Substitutions at the interface between a nanobody and an archaeal RelE/ParE-family toxin

The nanobody covers a mixed surface of its target, a type II toxin-antitoxin system toxin of the RelE/ParE family from Archaea. One part is an exposed strand edge leading into a helix, where greasy residues alternate with acids. Beside it lies the end of the last long helix and the short tail that follows, which is mostly greasy. Toxins of this family typically act on messenger RNA or DNA gyrase. Nothing here has been measured at the bench: the structures, the contacts and every effect on binding are computed predictions.

Target sequence: MPFEIIETETFAKRFESLDKREQAWVRKTVTKLAGNPFTGKPLHFEWFREKKFEDKRLYYLIYPELRKVLIAAFGDKKGQQRIIDTIIRNLDAYKTLAGMIQ

Starting nanobody sequence: QVQLVESGGGLVQPGGSLRLSCAASGSIYPSYPMGWYRQAPGKQRELVAHITSSGTAKYADSVKGRFTISRDNAKNTVYLQMNSLKPEDTAVYYCNEIQLRPSILAPGIITASISWGQGTQVTVSS

Computed backbone of the complex, before any changes:
Amino acid sequence: MPFEIIETETFAKRFESLDKREQAWVRKTVTKLAGNPFTGKPLHFEWFREKKFEDKRLYYLIYPELRKVLIAAFGDKKGQQRIIDTIIRNLDAYKTLAGMIQ
Amino acid sequence: QVQLVESGGGLVQPGGSLRLSCAASGSIYPSYPMGWYRQAPGKQRELVAHITSSGTAKYADSVKGRFTISRDNAKNTVYLQMNSLKPEDTAVYYCNEIQLRPSILAPGIITASISWGQGTQVTVSS
Repeated sequence: MPFEIIETETFAKRFESLDKREQAWVRKTVTKLAGNPFTGKPLHFEWFREKKFEDKRLYYLIYPELRKVLIAAFGDKKGQQRIIDTIIRNLDAYKTLAGMIQ
Repeated sequence: QVQLVESGGGLVQPGGSLRLSCAASGSIYPSYPMGWYRQAPGKQRELVAHITSSGTAKYADSVKGRFTISRDNAKNTVYLQMNSLKPEDTAVYYCNEIQLRPSILAPGIITASISWGQGTQVTVSS
């Protein structure tokens, strides 16, 4: 049974600003993550992972008990630490968001 | 664009009661999940209670048996009845609503956002 994919509004706005090649890759990758979200590289936690596209990364969270994946960010490698720090600061909010969706 | 307006906060003695209200306007669906969070100075914002559109409620352990969340879907309003208040309940209380819409990524993917109110102060002190 595939994982349900949720994205944040912040990521949705970022996605709209991406070029067509980046958008196509994101669409394909997110679809594959619904089937198996554990294929990405783990970061701080086994449920916090990234997928690489050239010099950029897609960052996402896995909630196995809910069978949900939350797409949190997309950005280049030079901004990676800032993106990771922002996601870490928002972990409780993201968990609440994932848990409140019916 | 959703706007959330909290009311009902104030100063109360230990053992007292308060009833918070939060009215949502501009929501596309009056059935979006709503909840209450609180933040004390120097602490992270924490869940107090949330309620689904069907009326299923969940509570933080620290408030179970003392607080009750309810909603009026016709008015898109959520309430938090707070009884047996303790000094540790002192915080700014924030209402939220989770909005859901279809993503442009692919069919079946959901874009979710949290709208927050400005907060209402609850102070429990003798």

In the starting model, the binder's long CDR3 does most of the work. Its I110 and A112 pair through their backbones with the target's strand, at I5, E7 and E9. S103 and T111 hydrogen-bond to the target's E7, and R101 forms a salt bridge with the target's E9. I104 and L105 lie against the target's F15, while I98, L100 and I114 cover the target's L97, M100 and I101. From outside CDR3, the binder's P33, Y37 and H50 reach the target's last helix. Each round below applies its substitutions to the best design so far.

1. Round 1 makes the substitutions T111G/I114K, and the variant comes out far behind in the prediction, so the starting design stands. Before the change, the binder's T111 hydrogen-bonds to the target's E7 and lies against E7 and E9, while I114 sits on the target's L97. The variant yields no reliable model, so its new contacts cannot be read. Lysine's charge probably suits the greasy L97 poorly, though the loss of the threonine side chain may matter as well.

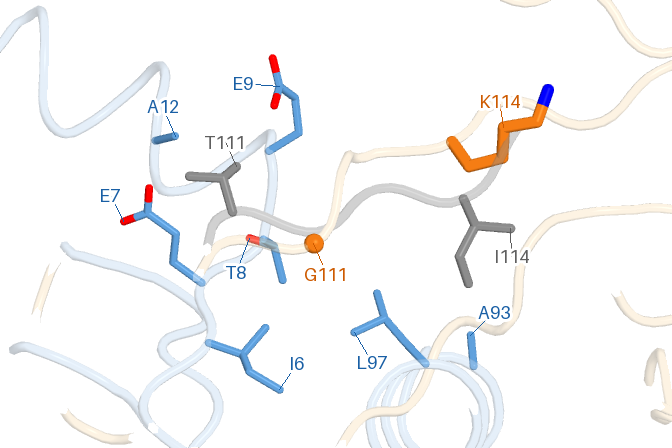
T111G/I114K laid onto the earlier design's pose, with the old side chains gray, the new ones orange and the target's residues blue, among them E7, E9 and L97. Throughout, dashed lines are the polar contacts of just the one model drawn; a bond that most other predictions lack is treated as absent in the text.

2. Round 2 combines S54T/N96Q/A112R. It too falls far behind in the prediction, and the best design so far is unchanged. The binder's S54 and N96 have no steady contact with the target beforehand. A112 does: its backbone pairs with the target's E7 and E9, and its small side chain rests on L97. No trustworthy placement emerges for the variant. A plausible reason is the size and charge of arginine at a spot that held only a methyl group.

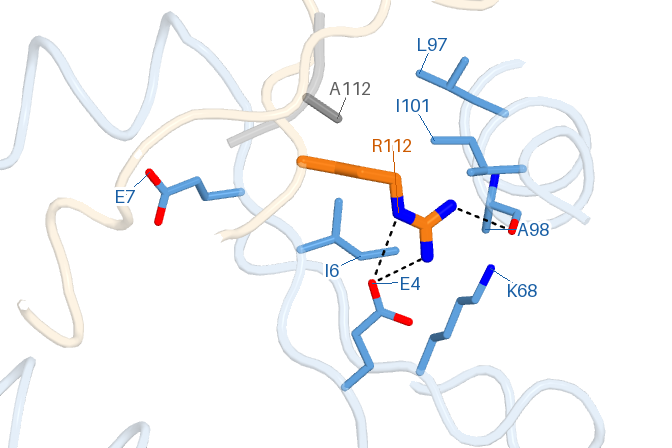
A112R, with the target's E7, L97 and I101 among the residues drawn.

3. Round 3 brings P33L/G108A, which comes out level with the best design so far and is not carried forward. The binder's P33 lies against the target's M100; L33 grazes T96 and M100 instead. Position 108 brushes the target's I5 with either residue. Elsewhere, the binder's S113 gains a hydrogen bond to the target's E9, while Y37 loses its hydrogen bond to T96 and R101 its salt bridge with E9. These gains and losses may roughly cancel.

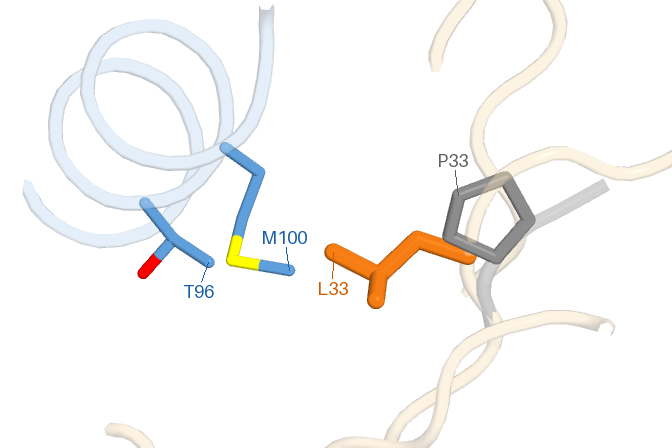
P33L, with the old binder laid onto the new pose, beside the target's T96 and M100.

4. Round 4 carries P30R/L100Y and comes out ahead in the prediction, so both substitutions are kept. The binder's residue 30 has no steady contact with the target as proline or as arginine. At position 100, leucine lies against the target's I101, and tyrosine does the same. The neighboring I98 now reaches I101 too. The broad aromatic ring of tyrosine may cover this greasy tail residue well, but the contacts do not show what R30 contributes.

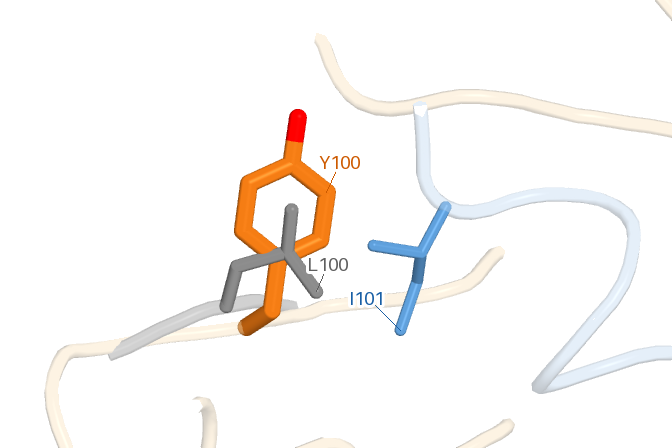
L100Y beside the target's I101.

5. Round 5 adds I98L/I104L/A106G to that design. The result is ahead again, and all three substitutions are carried forward. L98 keeps its hold on the target's M100 and I101 but gives up L97. L104 does just what I104 did, lying on F15 and E16 while its backbone hydrogen-bonds to R27. G106 loses a slight touch on R27. Around them, the binder's N96 gains M100, L105 gains F11 and I110 gains I6, whereas Y37, L105 and I110 each lose a hydrogen bond. The extra greasy contact may outweigh those losses, but no single substitution can be credited.

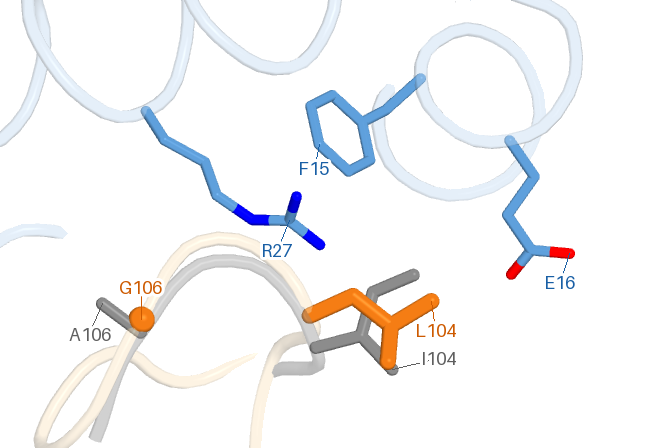
I104L/A106G, with the target's F15, E16 and R27.

6. Round 6 tests P33Y/T52Y/S113R, which comes out behind in the prediction, leaving the best design so far in place. Y33 does lie against the target's M100, which P33 only grazed. Y52, however, merely brushes Q102, where T52 had a firmer contact. R113 forms a salt bridge with the target's E9, but the binder's R101 loses its own bridge to that same residue. The new charge therefore seems to replace an existing attraction rather than add one. New contacts from the binder's Y29 to E9 and Y32 to I101 do not rescue the ranking.

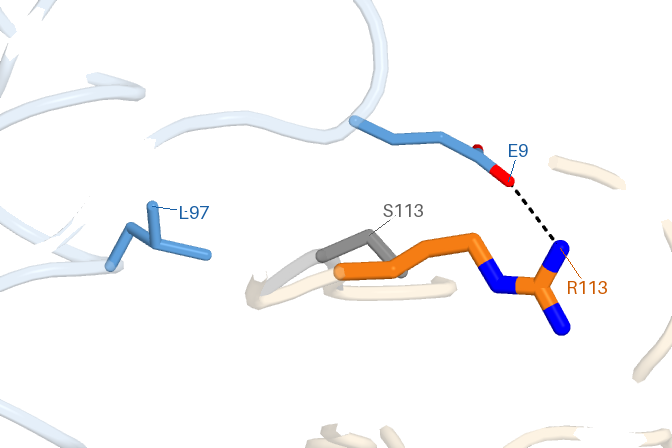
S113R, with the target's E9 and L97.

7. Round 7 makes T56S/I114L and ends level with the best design so far, which is retained. The binder's residue 56 has no steady contact before or after. I114 rests on the target's T96, L97 and M100, and L114 rests on the same three. Isoleucine and leucine are equally greasy and equal in size, which fits the unchanged result.

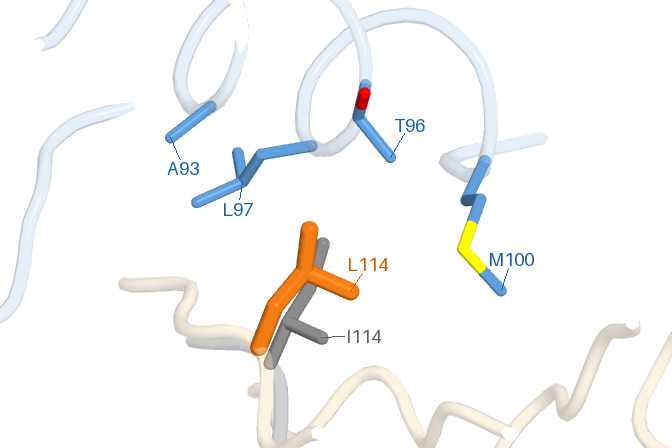
I114L, with the target's A93, T96, L97 and M100.

8. Round 8 pairs L105A/T111G. This variant is also level in the prediction and is not adopted. The binder's L105 lies against the target's E7, F11 and F15; A105 keeps only F15. G111 loses the threonine's hydrogen bond to E7 and its contact with E9. Meanwhile, the binder's R101 moves its salt bridge from the target's E9 to E7, and Y100 settles on I101. Those shifts may make up for the trimmed side chains.

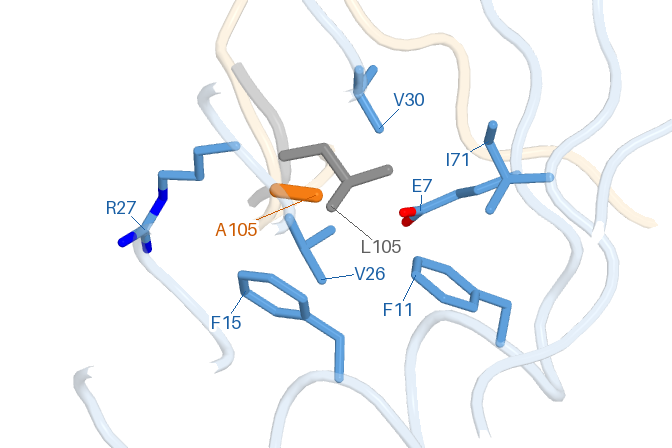
L105A, with the target's E7, F11, F15 and R27 among the residues drawn.

9. Round 9 introduces I110M/S113A/I114F and drops far behind in the prediction; the best design so far remains. The binder's I110 lies on the target's I6 and I101, and M110 loses both, keeping only the backbone pairing with E7. A113 stays against E9 as S113 did. F114 trades M100 for A93 while holding T96 and L97. Methionine's longer, more flexible chain may fill the space beside I6 less well, although the three changes cannot be separated.

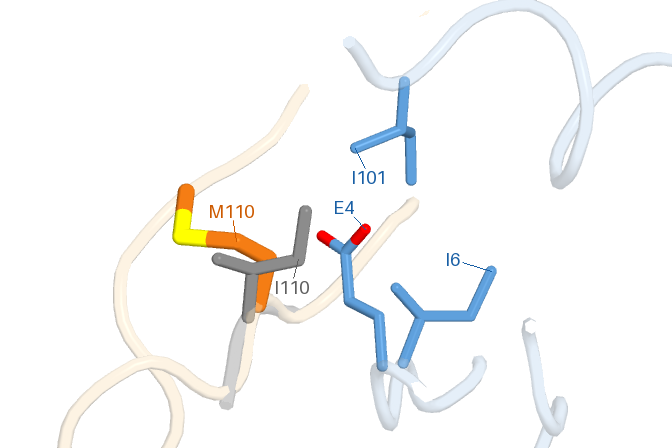
I110M, with the target's E4, I6 and I101.

10. Round 10 applies L98F/L105Y/I109Y, another variant far behind in the prediction and not kept. Counted locally, little is lost: F98 lies on the target's T96, L97 and M100, Y105 adds R27 to the leucine's partners, and Y109 still meets I5. Yet the binder as a whole settles differently on the target, and its L104 comes away from F15. Three larger aromatic side chains may be too bulky for the original placement.

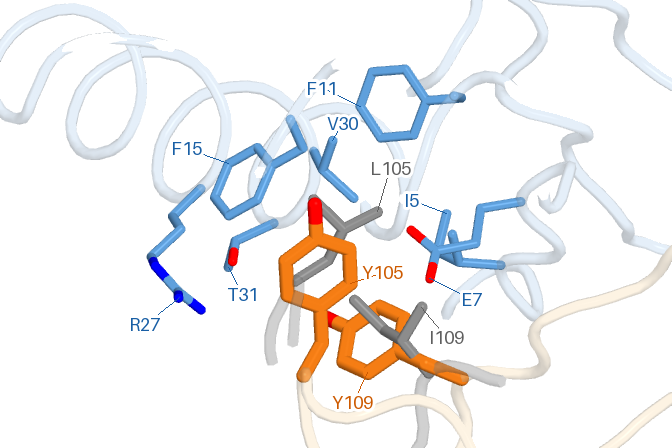
L105Y/I109Y, with the target's I5, F11, F15 and R27 among the residues drawn.

11. Round 11 changes two neighbors, T111Q/A112Q. The prediction puts it far behind, so the best design so far holds. Beforehand, the binder's T111 hydrogen-bonds to the target's E7, and A112 pairs with E7 and E9 through its backbone while touching L97. With both glutamines in place, the model gives no dependable arrangement. Glutamine is larger and more polar than alanine, which probably sits badly against L97, but the share of each position is unknown.

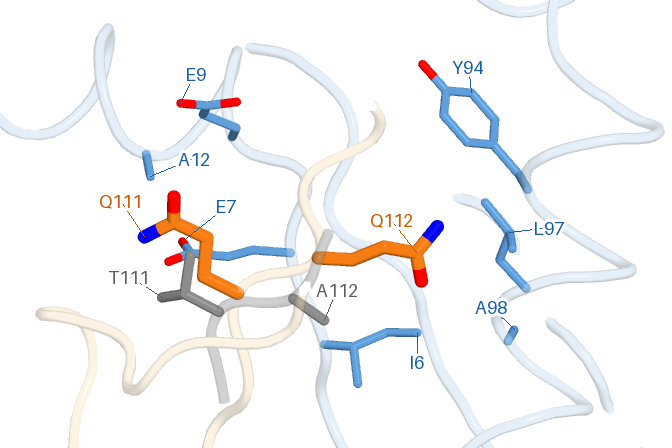
T111Q/A112Q, with the target's E7, E9 and L97 among the residues drawn.

12. Round 12 consists of T52Q/N96Y and comes out behind in the prediction; neither substitution is carried forward. The binder's T52 rests on the target's Q102, and Q52 loses that contact. Y96 lies against M100, just as N96 did. The lost touch on Q102 may contribute, but the contacts explain the result only in part.

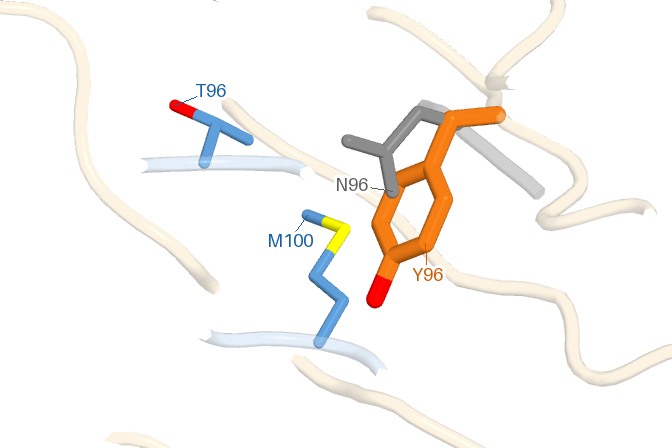
N96Y, with the target's T96 and M100.

13. Round 13 joins L104W/I110G, which lands far behind in the prediction and leaves the best design so far untouched. W104 loses the target's F15 but keeps E16, and its backbone still hydrogen-bonds to R27. G110 retains the backbone pairing with E7 but has no side chain to cover I6 and I101. The binder also shifts as a whole on the target. Oversized at one position and empty at the other, the pair probably weakens the greasy contact on both sides of the strand pairing.

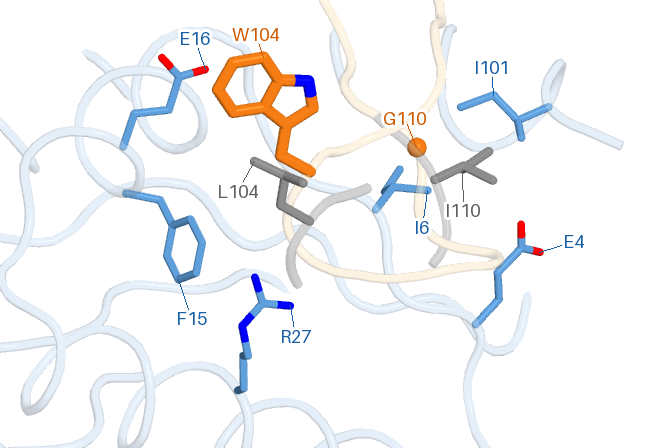
L104W/I110G, with the target's I6, F15, R27 and I101 among the residues drawn.

14. Round 14 brings P33A/I114L. It comes out ahead in the prediction, and both substitutions join the best design so far. A33 grazes the target's M100 much as P33 did, and L114 keeps T96 and L97 while letting go of M100. The clearest change is nearby: the binder's Y32 now lies on I101, and its side chain hydrogen-bonds to the backbone of Q102. This tyrosine, part greasy and part polar, may account for some of the gain. Since I114L alongside T56S was level earlier, P33A may matter here, but it is never tested alone.

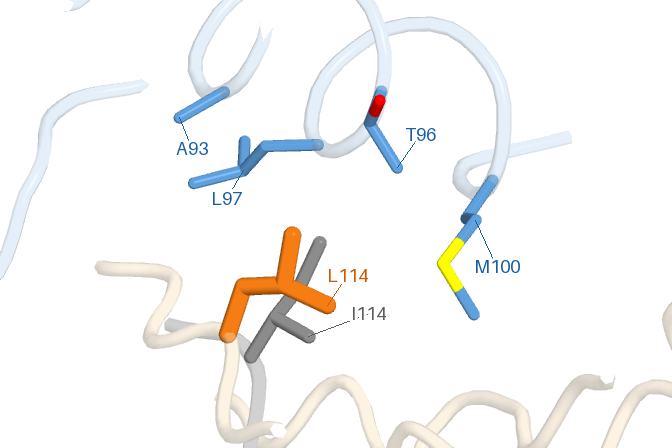
I114L, with the target's A93, T96, L97 and M100.

15. Round 15 sets L105A/I110F into that design and comes out behind in the prediction, so it is not kept. A105 again retains F15 but loses the target's E7 and F11. F110 pairs through its backbone with I5 and E7, yet its side chain no longer rests on I6 and I101. The binder's I109 gains V30, while A112 loses its backbone bond to E9. Phenylalanine may simply be too large for the place isoleucine fills.

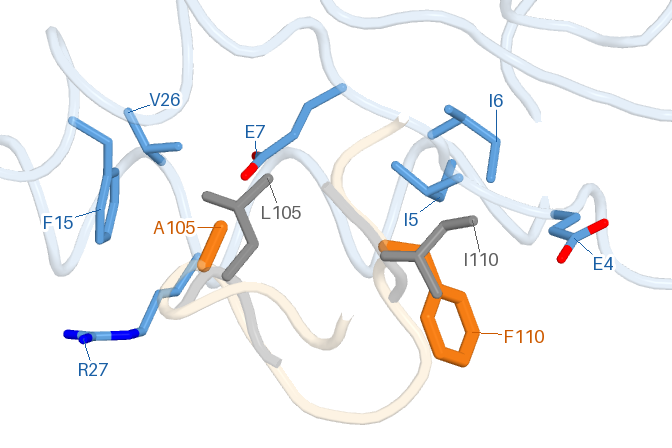
L105A/I110F, with the target's I6, E7, F15 and R27 among the residues drawn.

16. Round 16 holds S103T/L105M/S113T. The prediction places it far behind, and the best design so far stays. T103 keeps the hydrogen bond to the target's E7 but not the close contact. M105 gives up E7, reaches V26 and V30, and gains a backbone hydrogen bond to R27; T113 gains a hydrogen bond to E9. Against this, the binder's L98 leaves L97, T111 leaves E9, and A112 loses its backbone bond to E9. The contacts, mixed as they are, do not explain so large a drop.

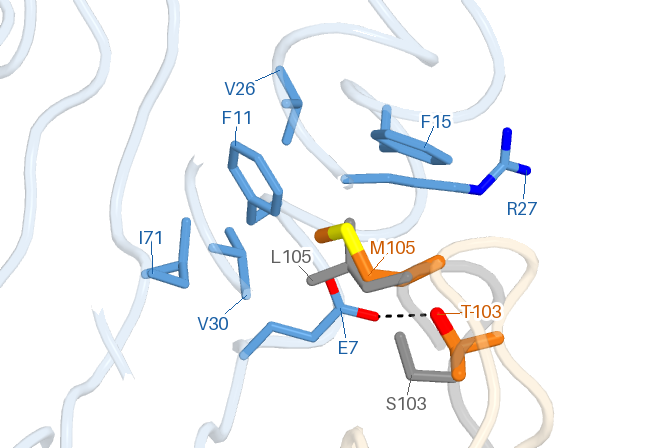
S103T/L105M, with the target's E7, F11, V26 and V30 among the residues drawn.

17. Round 17 makes Y29I/Y32S/L105F and comes out far behind in the prediction, so nothing is carried forward. I29 loses a slight touch on the target's E9. S32 loses everything Y32 had: M100, I101 and the hydrogen bond to the backbone of Q102. F105 spreads over F11, F15, V26, R27 and V30, but the binder shifts on the target, and its N96 and L98 lose contacts with the helix end and tail. Serine is probably too small to replace the tyrosine, though F105 may share the blame.

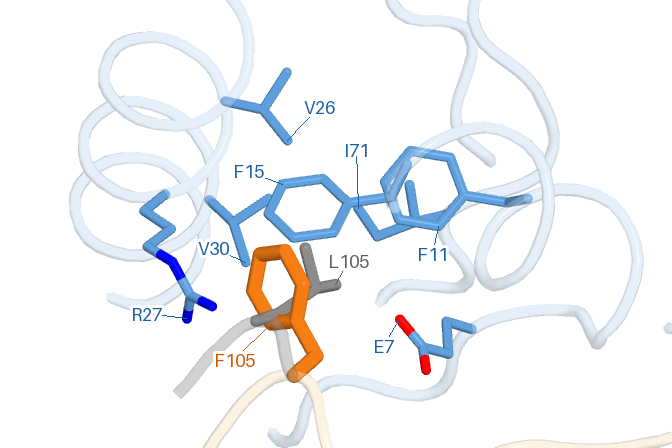
L105F, with the target's F11, F15, V26 and V30 among the residues drawn.

The overall best is the design from round 14, far ahead of the starting nanobody in the prediction. It differs from the start by P30R, P33A, I98L, L100Y, I104L, A106G and I114L.

Final nanobody sequence: QVQLVESGGGLVQPGGSLRLSCAASGSIYRSYAMGWYRQAPGKQRELVAHITSSGTAKYADSVKGRFTISRDNAKNTVYLQMNSLKPEDTAVYYCNELQYRPSLLGPGIITASLSWGQGTQVTVSS

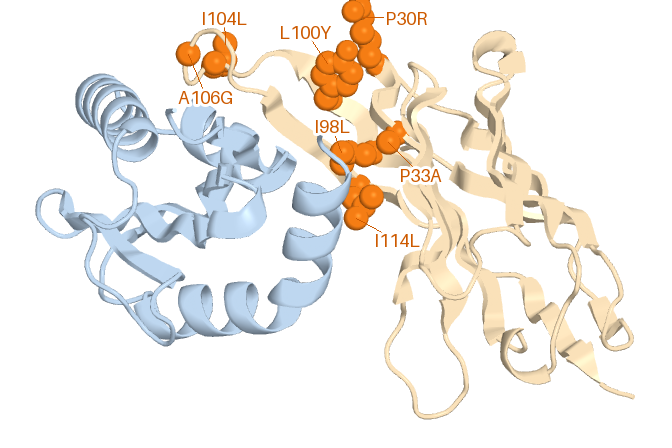
The whole final complex, with the target pale blue, the binder pale orange and the side chains that differ from the start shown as orange spheres.

What the predictions favor on this target is a CDR3 that pairs with the strand and carries medium-sized greasy side chains on either side. Position 110 looks best as isoleucine, covering the target's I6 and I101; methionine, glycine and phenylalanine all lose that cover, and all appear in variants that fall behind. Leucine serves well at 104, against F15, and at 98, against L97, M100 and I101. At 105, leucine is the safest choice: alanine is level once and behind once, while tyrosine, methionine and phenylalanine occur only in variants far behind. Position 114 accepts isoleucine or leucine over T96 and L97, but the variants with lysine or phenylalanine there do poorly.

Position 112 calls for a small residue such as alanine, since both variants with a long polar or charged side chain there lose a reliable model. Around the target's acids, the binder's R101 meets E9 and S103 meets E7. R101 is never replaced, so its importance is inferred from contacts alone, and a second arginine nearby gives no predicted benefit. T111 also bonds to E7, but a level result with glycine leaves its necessity open. At the helix end and tail, a tyrosine at 32 and a small residue at 33 belong to the best design.

The things to avoid are charge against the greasy helix end, bulk where leucine or isoleucine already fits, and glycine where a side chain must cover I6. Most of these substitutions were tested in groups, so each lesson is a leaning rather than a proof.